# Substitutions in a nanobody against a leucine rich repeat variant

The target is a leucine rich repeat variant from a Deltaproteobacteria bacterium.

Target sequence: MQSKDNDVPKNLFQQIRDMTVAQKIEFSRRAGKEARSILLRDPSKVVQMAVIQSPKITESEILMVARNRQVEDDVLRYIVSRRDWIKNYSIKVALVNNPKTPMAVALRLIPSLAPKDLSNLVRSKAVPRALAAAAERRLKEMRR

Starting nanobody, numbered sequentially along the chain: EVQLVESGGGLVQAGGSLRLSCVASGITIGIDTVAWYRQPPGNERDWVATIVYRVTAYADSVKGRFTVSRDNAKNTLYLQMNSLEPEDTATYYCWDLNNRIWGQGTLVTVSS

Structure prediction before any mutation:
Amino acid sequence: MQSKDNDVPKNLFQQIRDMTVAQKIEFSRRAGKEARSILLRDPSKVVQMAVIQSPKITESEILMVARNRQVEDDVLRYIVSRRDWIKNYSIKVALVNNPKTPMAVALRLIPSLAPKDLSNLVRSKAVPRALAAAAERRLKEMRR
Amino acid sequence: EVQLVESGGGLVQAGGSLRLSCVASGITIGIDTVAWYRQPPGNERDWVATIVYRVTAYADSVKGRFTVSRDNAKNTLYLQMNSLEPEDTATYYCWDLNNRIWGQGTLVTVSS
């Protein structure tokens, strides 16, 4: 049995792989959820950033990115810079628990966390000790 | 009203440098995806460089010679062009992805 690769329509992954950076950036604005997922894993940071700025991007996709330990730190910095995303409490919690989140960013989120989530940070082995210490200090302040 | 206005083009000798500006009004370009394109005489518009937030990317033909940057206080996008070659001769356009608008362009002519 023999397959004819040239006669088979390209799947979505192959179509995106064959795009230039400029084409991927333009496509990110009209891309569906599956295509955005592929583009978020693109090796180019500007492509990843263009996807996050897509008018079609959903809050659930931003939350997924905030939980993803493989994303570049500039993507996480961008999410924090957007008030419309950072107002979402679940996104805040995802960001502080993500080891890729820059320390300065994570520290700024500590004052807005509920005691349960601060307690989880204190016990966490996935976050830097400085962040866990800041969470513990905040918990002590709130109990006064 | 969203508007992009390019400036800084002109005639320059090969090996020279030039800095283009793109002033935005009606939008804040500090976090937007903004790009430079160029259209050589008789040819289609080619992508040159993109900046979004803090990250940049360049066409292979300009890497190491061109630098895109942004001044948020002036709401202005820049293109620093060094080691210019005659093949860089084109009308240069600023493009905002979110609003899908072009500026009117600024002509750069690089002579031998």
């Amino acid at each position: 049995m023999q397959s004819k690769d040239n006669d088979v329509p390209k799947n979505l992954f192959q179509q995106i792989r064959d795009m230039t950076v400029a084409q991927k950036i333009e496509f990110s604005r009209r891309a569906g959820k599956e295509a955005r997922s592929i583009l978020l894993r693109d090796p180019s940071k500007v492509v990843q950033m263009a996807v996050i700025q897509s008018p079609k991007i959903t809050e659930s996709e931003i939350l997924m990115v905030a939980r993803n330990r493989q994303v570049e730190d500039d993507v996480l910095r961008y999410i924090v810079s957007r008030r419309d995303w950072i107002k979402n409490y679940s996104i805040k919690v995802a960001l502080v628990n993500n080891p890729k989140t820059p320390m300065a960013v994570a520290l700024r989120l500590i004052p807005s966390l509920a005691p349960k989530d601060l307690s989880n940070l204190v016990r966490s082995k996935a976050v830097p000790r400085a962040l866990a210490a800041a969470a513990e200090r905040r918990l002590k302040e709130m109990r006064r | 009203e969203v508007q992009l206005v390019e400036s800084g083009g002109g005639l320059v000798q090969a090996g020279g440098s030039l800095r283009l500006s793109c002033v935005a009004s009606g939008i804040t370009i500090g976090i937007d995806t903004v790009a430079w394109y160029r259209q050589p005489p008789g040819n289609e518009r080619d992508w040159v460089a993109t900046i979004v937030y803090r990250v940049t990317a360049y066409a292979d033909s300009v890497k190491g010679r061109f630098t895109v940057s942004r001044d948020n206080a002036k709401n202005t996008l820049y293109l620093q062009m060094n080691s210019l070659e005659p093949e860089d001769t084109a009308t240069y356009y600023c493009w905002d992805l979110n609003n899908r608008i072009w500026g009117q362009g600024t002509l750069v002519t690089v002579s031998s």

All structures and binding outcomes here are computed predictions, not measurements.

## CDR2 and CDR1 along the target helix from Lys45 to Gln53

The first variant is Val55Ala in CDR2, where the valine lies against target Lys45, Val46, Met49 and Asp74. Calculations indicate that it is about neutral toward complex formation, so the starting design remains the reference. Alanine reaches only Lys45 and Val46, suggesting that the other contacts are worth little.

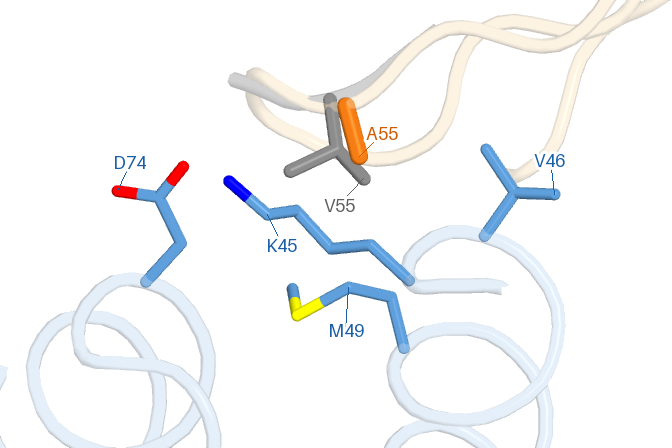
Val55Ala beside target Lys45, Val46, Met49 and Asp74, with the old side chain gray, the new one orange and target residues blue. Throughout, dashed lines are the polar contacts of just the one model drawn; the description keeps to bonds found in a majority of the models.

Thr33Arg replaces a CDR1 threonine that hydrogen-bonds to target Gln53. Predicted affinity sinks far below the reference. The complex cannot be modelled reliably, perhaps because a long cation is hard to accommodate near target Arg29.

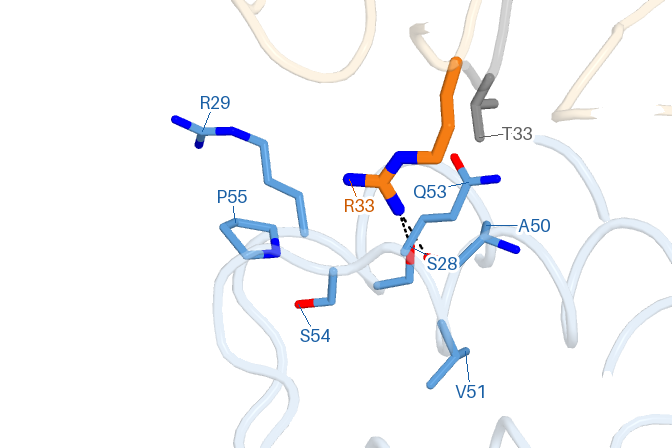
Thr33Arg among target residues including Arg29, Ala50 and Gln53.

The next variant pairs Ile31Thr with Val55Ala. In CDR1, Ile31 rests on target Tyr78 and bonds through its backbone to Gln53. Should the binder carry both substitutions, its affinity is expected to rise, and this becomes the reference. Thr31 keeps the isoleucine's contacts, Ala55 again meets target Lys45 and Val46, and binder Asn98 gains a hydrogen bond to Gln53. Since Val55Ala alone is neutral, the smaller residue at 31 probably supplies the gain, alone or with the alanine.

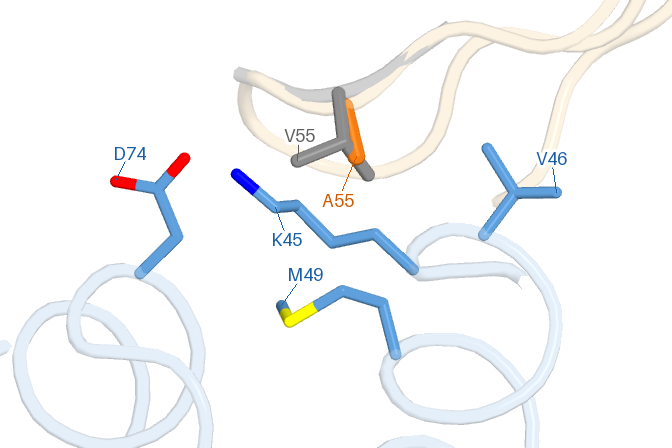
Val55Ala with target Lys45, Val46, Met49 and Asp74.

## The loops facing target Arg29, Gln53 and Val46

Asp32Tyr and Leu97Gln change a CDR1 aspartate that grazes target Gln53 and a CDR3 leucine lying on target Ile25 and Arg29. On this prediction, the pair would make binding much weaker. No dependable pose emerges, so contacts cannot explain the loss, though making a hydrophobic contact polar is one plausible cost.

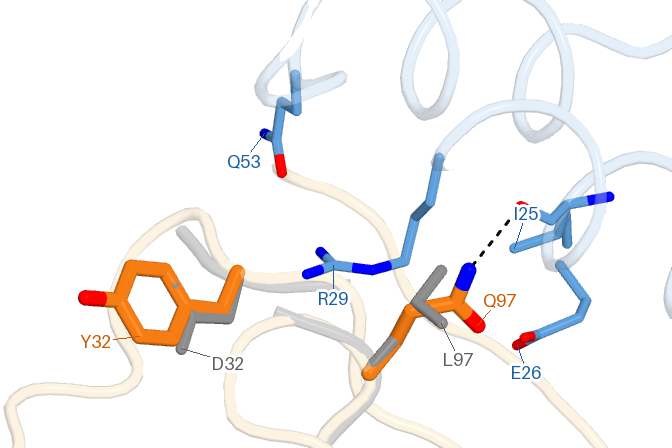
Leu97Gln and Asp32Tyr with target Ile25, Glu26, Arg29 and Gln53.

Thr31Leu and Ala55Tyr enlarge the threonine on target Tyr78 and the alanine on target Lys45 and Val46. Calculations indicate that together they disfavor complex formation. Tyr55 meets target Lys45 and Met49 and hydrogen-bonds to Asp74, but Leu31 loses Tyr78, and binder Tyr53 leaves target Arg77. The added bulk may shift the loops, with either substitution possibly responsible.

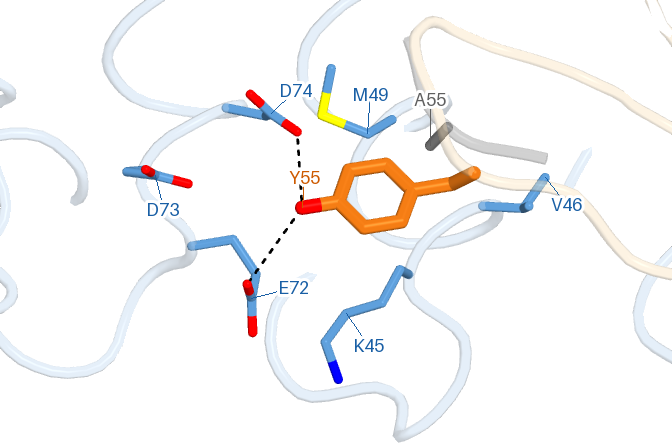
Ala55Tyr amid target residues including Lys45, Met49 and Asp74.

Asp32Tyr now comes alone, at the fringe of target Gln53. Its predicted affinity falls below the reference. The tyrosine adds no real contact, while binder Thr31 loses target Tyr78 and binder Tyr53 loses target Arg77. The drop is milder than with Leu97Gln included, which suggests that the leucine matters too.

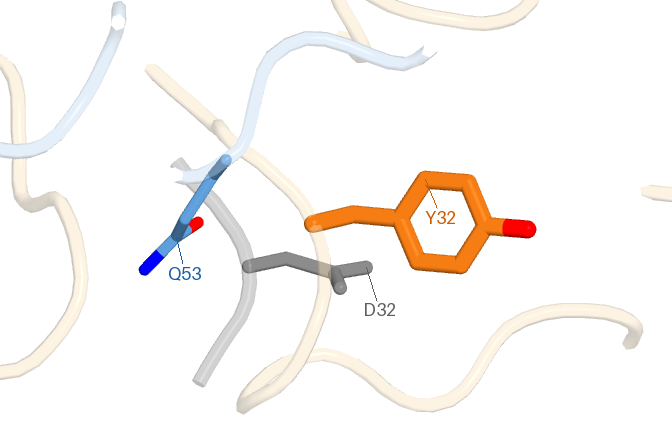
Asp32Tyr next to target Gln53.

Thr56Tyr alters a CDR2 residue that only brushes target Val46. With this substitution, affinity is expected to hold steady, and the reference stands. The tyrosine is just as peripheral, which probably explains the tolerance, although binder Arg54 now leans on target Arg77.

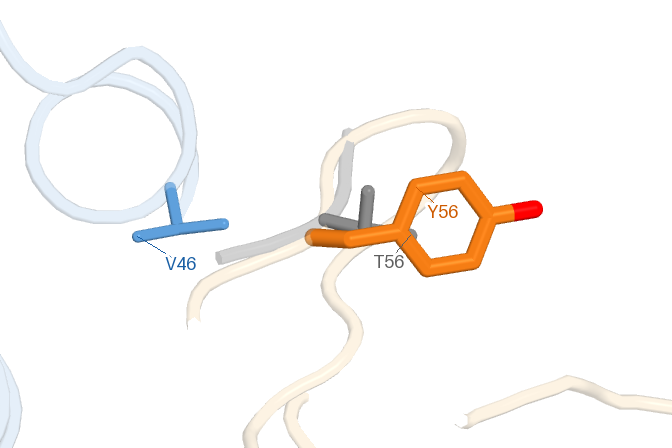
Thr56Tyr next to target Val46.

## Around target Met49, Ala50 and Gln53

Thr33Ile removes a threonine that, in the current reference, bonds to target Gln53 through both backbone and side chain. The prediction is stronger binding, and the variant becomes the reference. Ile33 gives up those bonds and settles against target Ile25 and Ala50. A compact hydrophobic group apparently suits this spot better than a hydroxyl, and far better than arginine.

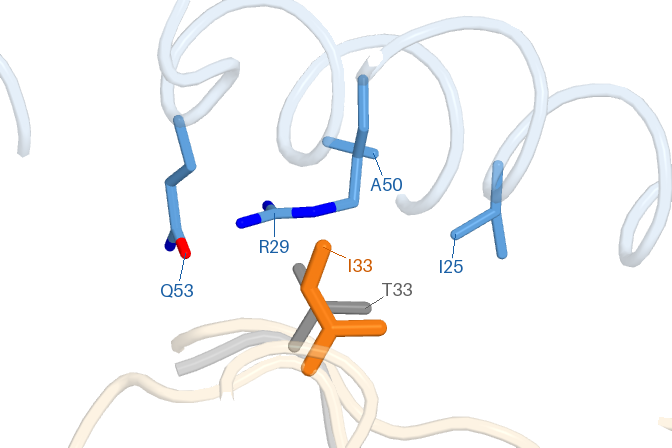
Thr33Ile with target Ile25, Arg29, Ala50 and Gln53.

Tyr53Pro and Ala55Met change the CDR2 tyrosine on target Met49 and Tyr78 and the alanine on target Lys45 and Val46. By calculation, the pair strongly disfavors complex formation. Met55 recovers the contacts valine had, but Pro53 hardly reaches the target, and binder Ile33 loses target Ile25. Proline may both empty the site and distort the loop, though its effect is not isolated.

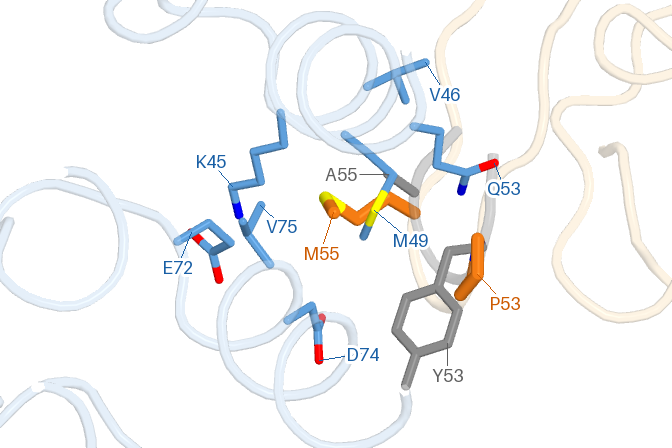
Ala55Met and Tyr53Pro near target Lys45, Val46, Met49, Gln53 and Asp74.

Val52His comes with Thr56Lys. The valine sits against target Val46 and Met49, while the threonine skims Val46. Modelled affinity drops far below the reference, and the binder has no trustworthy placement. Because position 56 tolerates tyrosine, I suspect the larger, polar histidine on a hydrophobic surface, but the lysine's charge could also contribute.

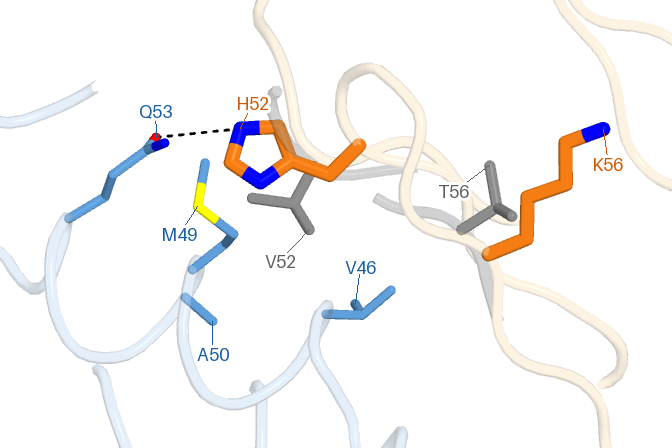
Val52His and Thr56Lys with target Val46, Met49, Ala50 and Gln53.

Tyr53Met exchanges the ring lying on target Met49 and Tyr78 for a flexible side chain. Should the binder carry it, affinity is predicted to rise, so it joins the reference. Met53 keeps both partners and adds target Arg77, although binder Ile33 loses target Ile25. Next door, binder Arg54 gains a salt bridge to target Asp73 and a backbone hydrogen bond to Asp74. Methionine may let the loop settle closer to this acidic pair.

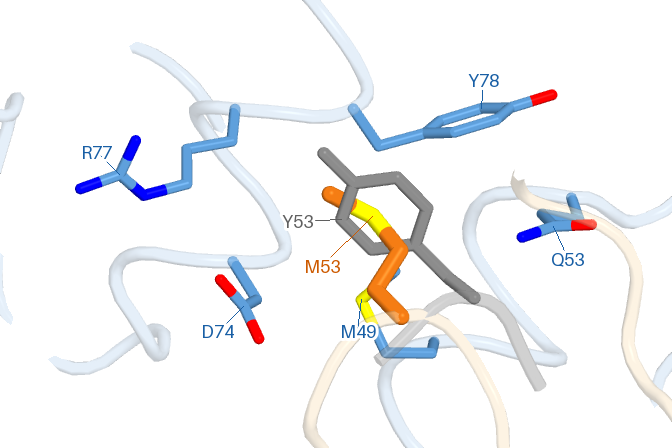
Tyr53Met with target Met49, Gln53, Asp74, Arg77 and Tyr78.

## The target helix from Asp73 to Tyr78

Thr31Glu and Asn98Thr change two residues that hydrogen-bond to target Gln53, the threonine also touching target Tyr78. On this prediction, binding would be weaker. Glu31 keeps the backbone bond but loses Tyr78, Thr98 makes no hydrogen bond to Gln53, and binder Arg54 loses its backbone bond to target Asp74. Each substitution sacrifices a contact, so either could account for the result.

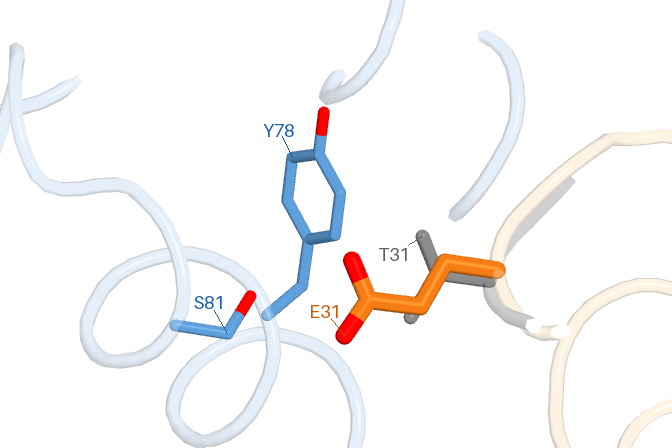
Thr31Glu with target Tyr78 and Ser81.

Thr31Gly with Ile33Thr removes the side chain on target Tyr78 and reverts the isoleucine, which now lies against target Ala50 and Gln53. Calculations indicate that complex formation is heavily disfavored. Both new residues make only glancing contact. Binder Arg54 also loses its bridge to target Asp73 and its backbone bond to Asp74, and binder Asn98 lets go of Gln53. CDR1 packing thus seems to help seat the other loops.

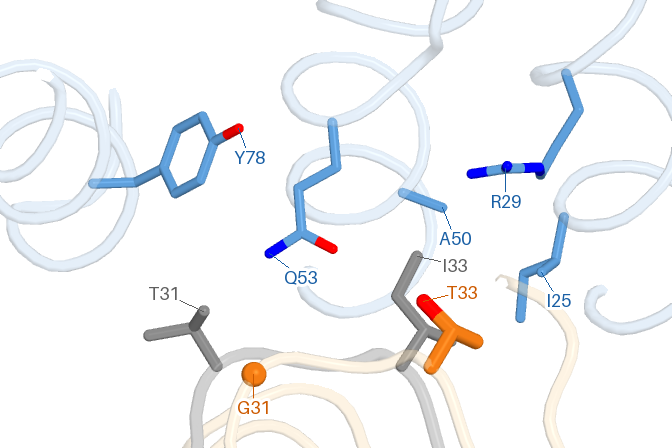
Ile33Thr and Thr31Gly with target Ile25, Arg29, Ala50, Gln53 and Tyr78.

Thr31Gly alone removes the same side chain from target Tyr78 while retaining binder Ile33. Predicted affinity sinks below the reference, though less steeply. The backbone bond to target Gln53 survives, so the cost probably lies in lost Tyr78 packing or a floppier loop. Comparison with the double variant again supports isoleucine at 33.

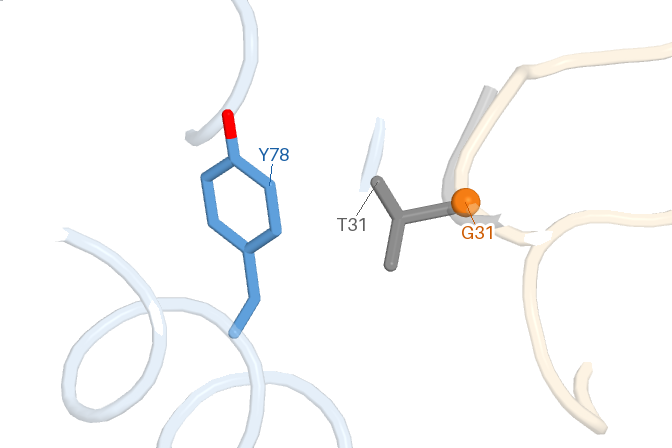
Thr31Gly beside target Tyr78.

Arg54Gly and Ala55Gly strip adjacent CDR2 side chains. The arginine forms salt bridges with target Asp73 and Asp74, despite the like charge of target Arg77 nearby, and the alanine touches target Lys45 and Val46. With both glycines, affinity is expected to fall sharply. Neither engages the target appreciably, and binder Thr31 and Asn98 lose target Tyr78 and Gln53, respectively. Lost charge pairing and extra flexibility are plausible causes that this variant cannot separate.

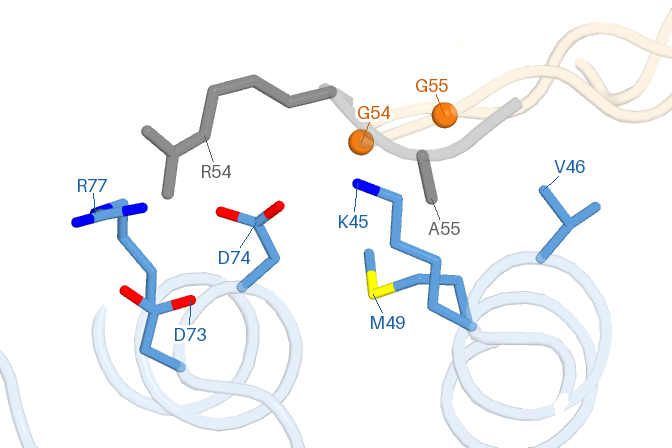
Arg54Gly and Ala55Gly with target Lys45, Val46, Met49, Asp73, Asp74 and Arg77.

Thr31Val swaps the hydroxyl for a methyl in the residue against target Tyr78. The prediction leaves binding about the same, and the reference keeps threonine. Valine preserves both the Tyr78 contact and the backbone bond to target Gln53, suggesting that the small, branched shape matters more than the hydroxyl.

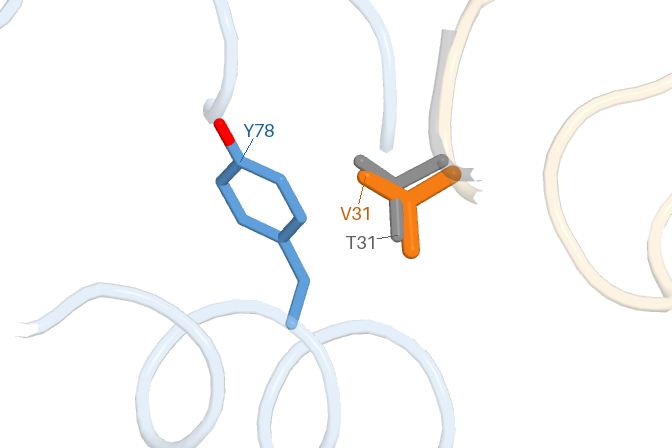
Thr31Val beside target Tyr78.

## The whole interface

The best design carries Ile31Thr, Thr33Ile, Tyr53Met and Val55Ala, and is predicted to bind far better than the start, with a confidently modelled interface.

Final sequence: EVQLVESGGGLVQAGGSLRLSCVASGITIGTDIVAWYRQPPGNERDWVATIVMRATAYADSVKGRFTVSRDNAKNTLYLQMNSLEPEDTATYYCWDLNNRIWGQGTLVTVSS

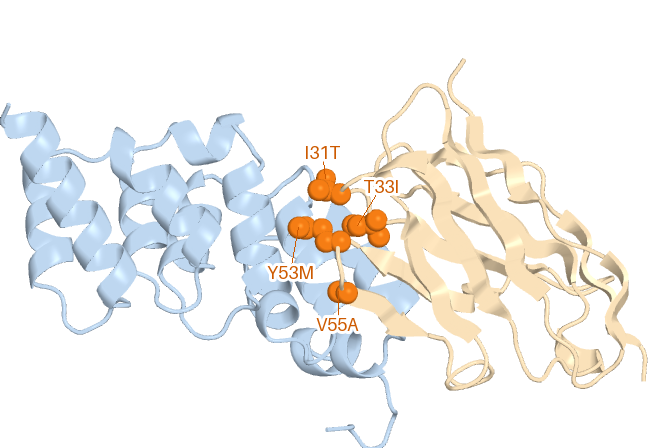
The final complex, with the target pale blue, the binder pale orange and side chains that differ from the start as orange spheres.

In CDR1, the predictions favor a small beta-branched residue at 31, threonine or valine, against target Tyr78, and a hydrophobic isoleucine at 33 against target Ala50. In CDR2, they favor methionine over tyrosine at 53, lying across target Met49, Arg77 and Tyr78, while alanine suffices at 55 and position 56 accepts a tyrosine.

Paired substitutions argue, less directly, for keeping binder Val52 on target Val46 and Met49, binder Arg54 at the acidic Asp73 and Asp74, and binder Leu97 and Asn98 at target Arg29 and Gln53. Several contacts go untested, including binder Trp47 on target Val21 and Ala22 and the salt bridge from binder Arg100 to target Glu26.

The predictions disfavor glycine at binder position 31, tyrosine at 32 and arginine at 33. They also count against combinations that put proline or consecutive glycines into CDR2, or polar residues at the hydrophobic positions 52 and 97.